# A nanobody against an archaeal helix-turn-helix protein

The starting design is a 119-residue nanobody, and its target is a helix-turn-helix domain-containing protein from Archaea. Every structure and outcome here reflects a computer model's view of the interface, not a laboratory measurement.

Target sequence: MYKRDLYGGSELRVPGPEEIKELRKRLGITQKELAELAGVSQSLISQIEKGKVDPRVSTIRKIINALEKVSEPRITASDIMTFPAICIEARKSVKVAMELMLGSGFSQLPVIDFGRVIGSISEETVLKLLSEDRGGLEKKVEEVMDPPFPIVGHNADLDLVLELLRKNHAVLVSTRNDFGIITRADVIRFFSKVE

Starting nanobody: QVQLVESGGGLVQAGGSLRLSCAASGSISGYRLMGWYRQAPGKQRELVAAIINPVLDFYADSVKGRFTISRDNAKNTVYLQMNSLKPGDTAVYYCNLWRLRGRATAGYWGQGTQVTVSS

Numbering runs sequentially along each chain, without an antibody scheme. The nanobody's CDR2 lays hydrophobic side chains on the target's L162 and I188, while CDR1 and CDR3 meet at the target's F191. CDR3 also brings arginines to the target's acidic E33, E36 and D79.

Each step mutates the template, meaning the best nanobody so far, and is compared with it.

## Around the target's V194, F191 and L162

Step 1 changes T to L at position 105, where the CDR3 threonine rests against the target's V194. Given this mutation, the variant is expected to fall far short of the template in binding. The model finds no dependable pose, so contacts cannot explain the loss. Leucine may be too bulky here, or the threonine hydroxyl may matter.

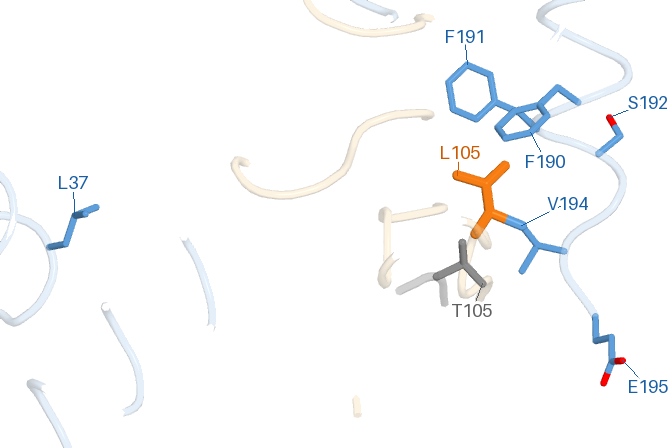
T to L at position 105 near the target's F191 and V194, with the old side chain gray, the new one orange and target residues blue. The close-ups each come from a single predicted structure, whose polar contacts are dashed; a bond that most other predictions lack is treated as absent in the text.

Step 2 combines G to D at position 26, N to V at 53 and L to Y at 100. G26 has no steady contact, N53 grazes the target's L162, and L100 sits on its I75 and F191. Following these mutations, the target is predicted to be bound about as well as before. D26 pairs with the target's K32 but lies near its like-charged E36, and V53 has no lasting contact. Y100 meets the target's L158 and F191 and hydrogen-bonds to D159. Gains and losses may cancel, and none of the three is kept.

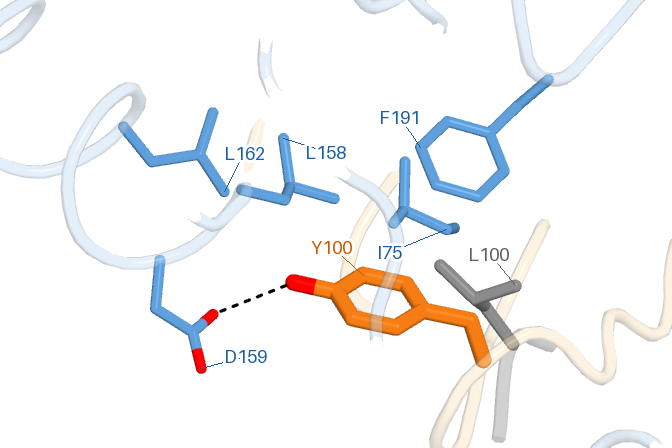
L to Y at position 100, with the target's I75, L158, D159 and F191.

Step 3 changes V to I at position 55, which leans on the target's L162 and R166. Applied to this binder, the mutation is predicted to be neutral. Isoleucine touches the same residues, so its extra carbon apparently adds little. The template stays.

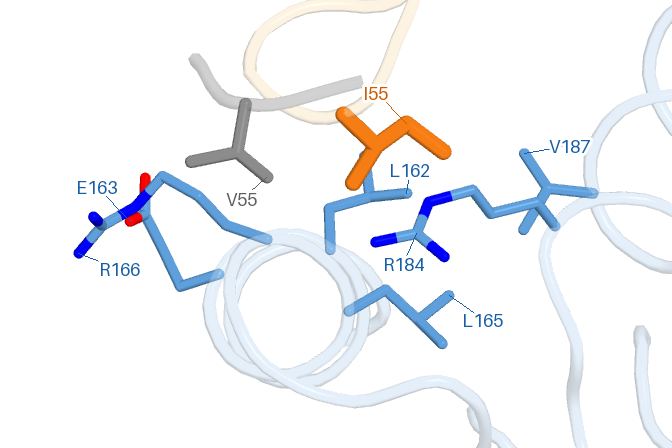
V to I at position 55, beside the target's L162 and R166.

## The middle of CDR3 and the CDR1 loop

Step 4 changes R to W at position 101. The arginine forms a salt bridge with the target's E33, hydrogen-bonds to its G28 backbone and touches L37. The variant is expected to roughly equal the template in binding and is not adopted. Tryptophan lies against the target's E33 and L37, so broad packing may substitute for the polar bonds.

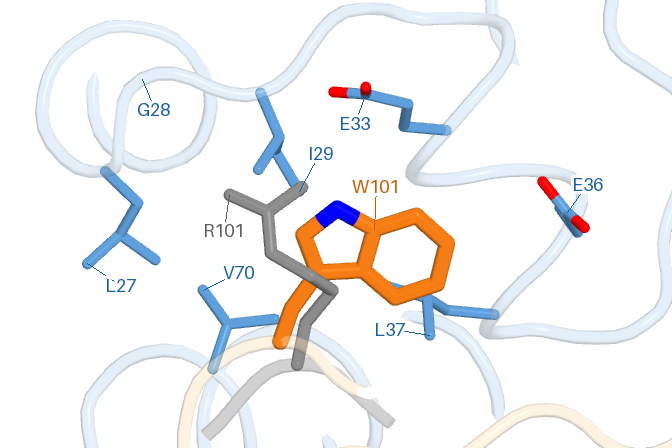
R to W at position 101, near the target's G28, E33 and L37.

Step 5 changes G to V at position 102, which only brushes the target's K69, V70, E72 and I75. The target should be bound about as well as by the template, according to the prediction. Valine contacts the target's K69 and the pose shifts, with the binder's L47 trading the target's I188 for S192. This looks like an exchange without net gain, and glycine stays.

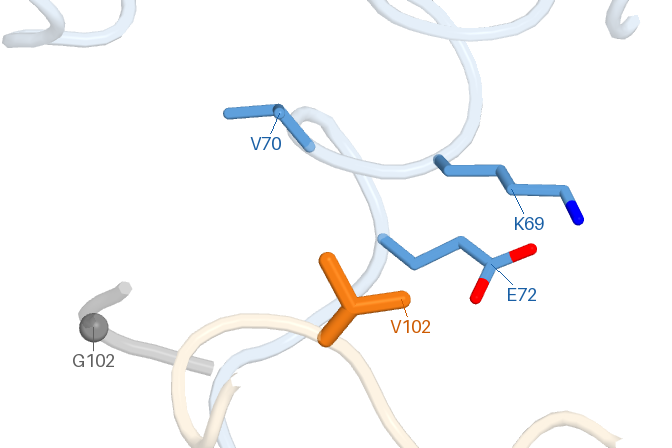
G to V at position 102 near the target's K69, V70 and E72, with the old binder laid onto the new pose.

Step 6 changes S to Y at position 27, a CDR1 residue with no steady target contact. The mutation is predicted to be neutral for binding and is left behind. Tyrosine finds no partner either. The pose moves and the binder's R101 loses its bonds to the target's G28 and E33, again suggesting that these are dispensable.

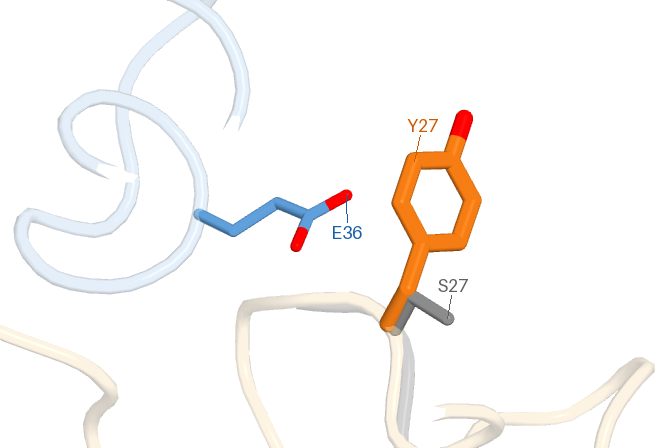
S to Y at position 27, with the target's E36 and the old binder laid onto the new pose.

Step 7 combines S to A at position 27, R to Y at 32 and G to R at 102. S27 and G102 make little or no contact, whereas R32 pairs with the target's D159 and touches F191. Given these mutations, the variant is expected to bind less well than the template. In a shifted pose, A27 stays unengaged and Y32 merely skims the target's D159 and L162. R102 hydrogen-bonds to the target's V70 backbone but sits near its positive R74. The lost salt bridge and the repulsion are both plausible costs, though neither is isolated.

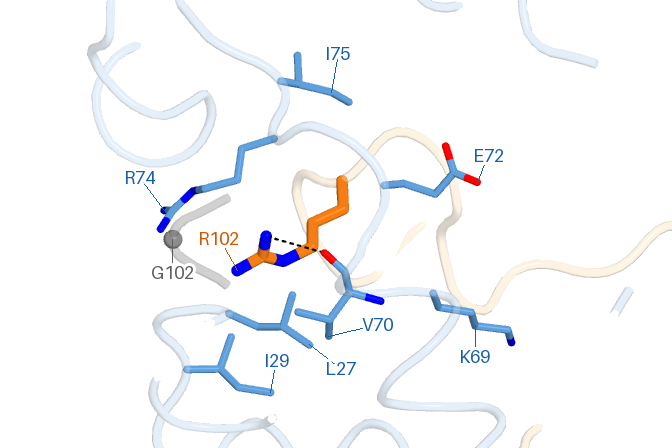
G to R at position 102 near the target's V70 and R74, with the old binder laid onto the new pose.

## CDR3 side chains and the hydrophobic patch

Step 8 changes W to E at position 98, where tryptophan lies on the target's F191 and V194. Following the mutation, the target is predicted to be bound about equally well. Glutamate holds no steady contact, which suggests the ring contributes less than its size implies. The template is unchanged.

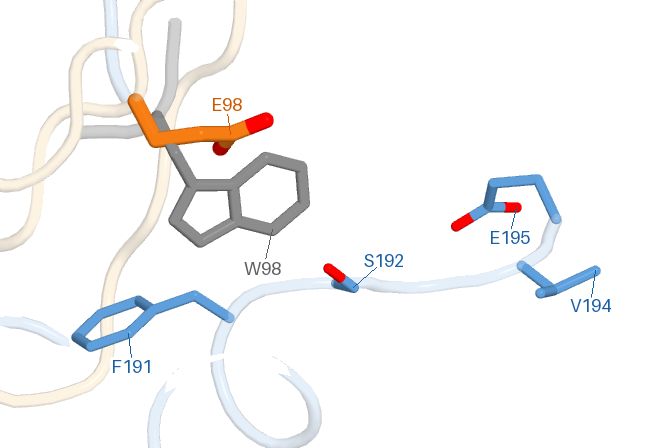
W to E at position 98, near the target's F191, V194 and E195.

Step 9 changes R to K at position 103. The arginine pairs with the target's D79, touches E72 and I75, and hydrogen-bonds to the backbones of K69 and P73. Applied here, the mutation is predicted to be neutral, and it is not kept. In a shifted pose, lysine touches the target's E72 and makes a backbone hydrogen bond with P73. The salt bridge is gone, perhaps offset by a new one between the binder's R32 and the target's E163.

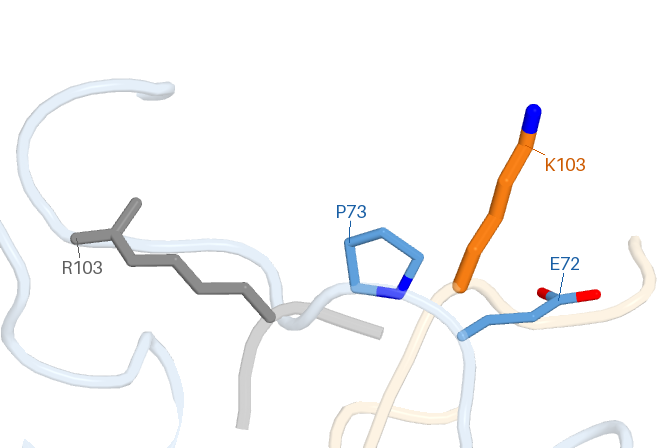
R to K at position 103 beside the target's E72 and P73, with the old binder laid onto the new pose.

Step 10 combines L to M at position 33, V to I at 55 and F to L at 58. L33 rests on the target's F191, V55 on its L162 and R166, and F58 on its I188. The variant is expected to surpass the template in binding, and it becomes the new template. M33 keeps the same partner, I55 adds the target's E163, and L58 spreads across its R184, V187 and I188. Flexible aliphatic chains may fit this helical surface more closely. Isoleucine alone was neutral in step 3, so the gain probably involves the other mutations or the combination.

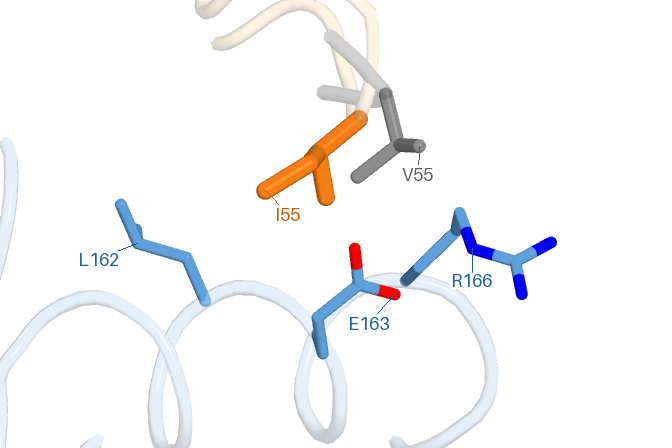
V to I at position 55 against the target's L162, E163 and R166, with the old binder laid onto the new pose.

Step 11 changes W to R at position 98, where tryptophan now touches only the target's V194. The target is predicted to be bound better than by the template, so the mutation is carried forward. Arginine hydrogen-bonds to the backbone of the target's E195, at the acidic end of the chain shown. A long, positive donor probably suits this spot, offering a bond that neither tryptophan nor glutamate made.

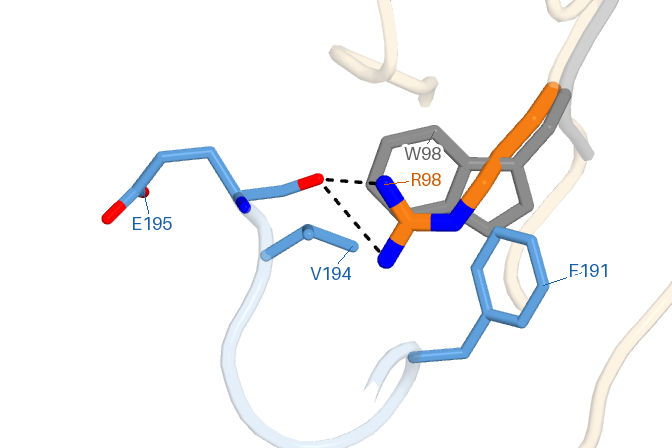
W to R at position 98 near the target's V194 and E195, with the old binder laid onto the new pose.

## The far side of CDR3, with CDR1

Step 12 changes Y to N at position 108, whose ring lies against the target's E36. This mutation is predicted to be detrimental to binding and is dropped. Asparagine makes no steady contact, the pose shifts, and the binder's Y37, L47 and R98 lose hydrogen bonds to the target's F191, S192 and E195. The ring may help hold the nanobody's orientation.

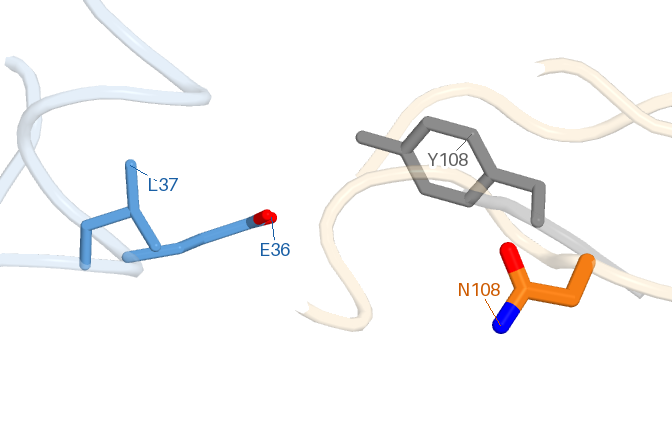
Y to N at position 108, near the target's E36 and L37.

Step 13 combines G to R at position 30, R to N at 32 and T to V at 105. G30 has no steady partner, R32 pairs with the target's D159 while lying near its R74, and T105 touches its V194. The variant is expected to fall far short of the template in binding. R30 stays unengaged, N32 touches the target's F191, and V105 still meets V194. Losing the salt bridge or the hydroxyl could matter, but the effects cannot be separated.

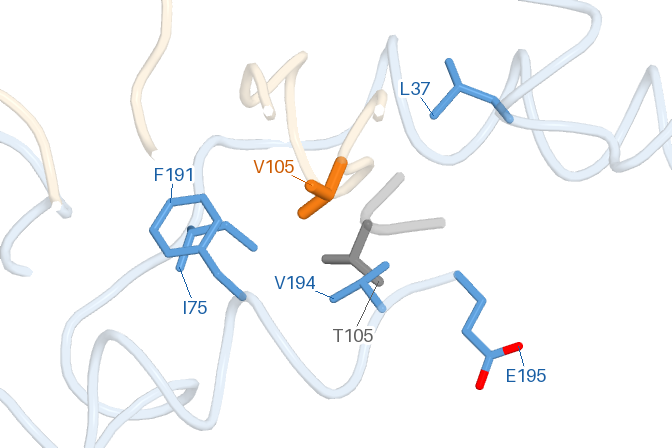
T to V at position 105, near the target's F191 and V194.

Step 14 combines Y to N at position 31, T to V at 105 and A to L at 106. Y31 grazes the target's E36, T105 rests on its V194, and A106 just reaches its E195. Following these mutations, the target is predicted to be bound far worse. N31 has no steady contact, V105 moves to the target's F190 and F191, and L106 meets its E33 and L37. The new packing may displace CDR3. Every variant replacing T105 fares poorly, although only leucine is tested alone.

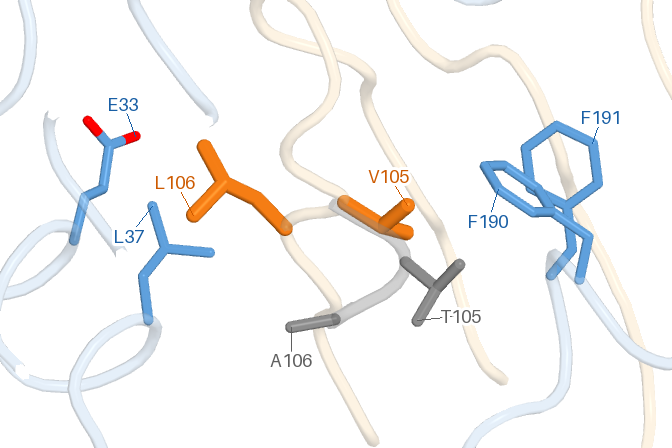
T to V at position 105 and A to L at 106 among the target's E33, L37, F190 and F191, with the old binder laid onto the new pose.

Step 15 combines R to S at position 99, R to V at 103 and G to E at 107. R99 pairs with the target's E36, R103 pairs with its E72 and D79, and G107 brushes its E195. Together, the mutations are predicted to be strongly detrimental to binding. The pose shifts and none of the new residues holds a contact. Removing two positive charges and adding a negative one probably suits this acidic surface poorly.

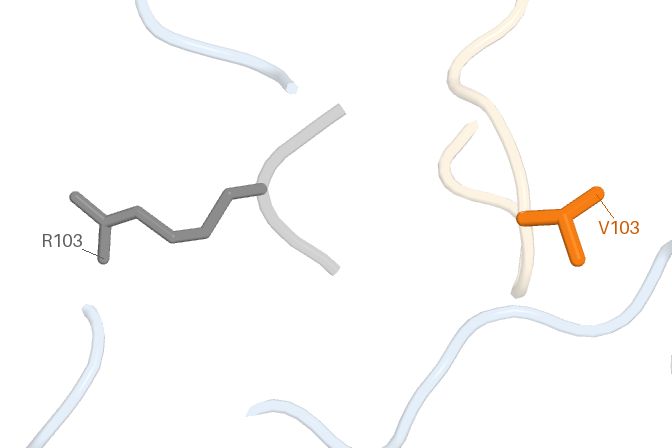
R to V at position 103, with the old binder laid onto the new pose and no target residue close enough to be drawn.

## What the predictions favor

The best design is the template from step 11, carrying M33, I55, L58 and R98. It is predicted to bind far better than the start, with moderate confidence in the modelled interface.

Best nanobody: QVQLVESGGGLVQAGGSLRLSCAASGSISGYRMMGWYRQAPGKQRELVAAIINPILDLYADSVKGRFTISRDNAKNTVYLQMNSLKPGDTAVYYCNLRRLRGRATAGYWGQGTQVTVSS

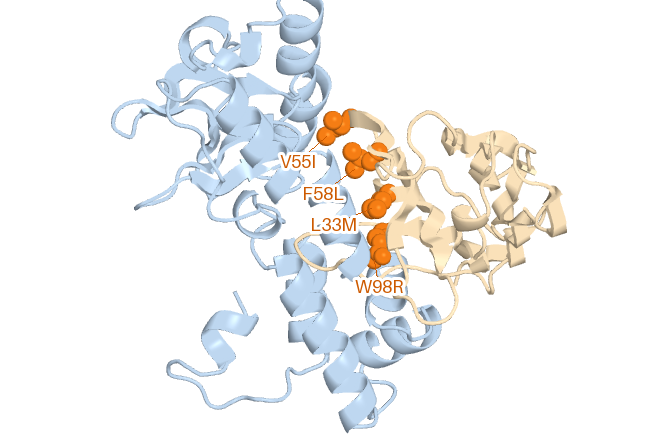
The whole complex, with the target pale blue, the binder pale orange and side chains that differ from the start as orange spheres.

The predictions favor aliphatic side chains on the target's hydrophobic patch: the binder's M33 and L100 on F191, its I52, I55 and L56 around L162, and its L58 on V187 and I188. Around that patch they favor positive charge, with the binder's R32 facing D159, R98 facing E195, R99 facing E36 and R103 facing E72 and D79. Of these, only R98 shows a predicted gain on its own. Earlier templates tolerate tryptophan at 101 or lysine at 103.

They also favor keeping the binder's small, polar T105 against the target's V194 and its aromatic Y108 against E36. The changes to avoid are leucine at 105, asparagine at 108 and, on the evidence of combined mutations only, valine at 105, replacing R32, or stripping several positive charges from CDR3.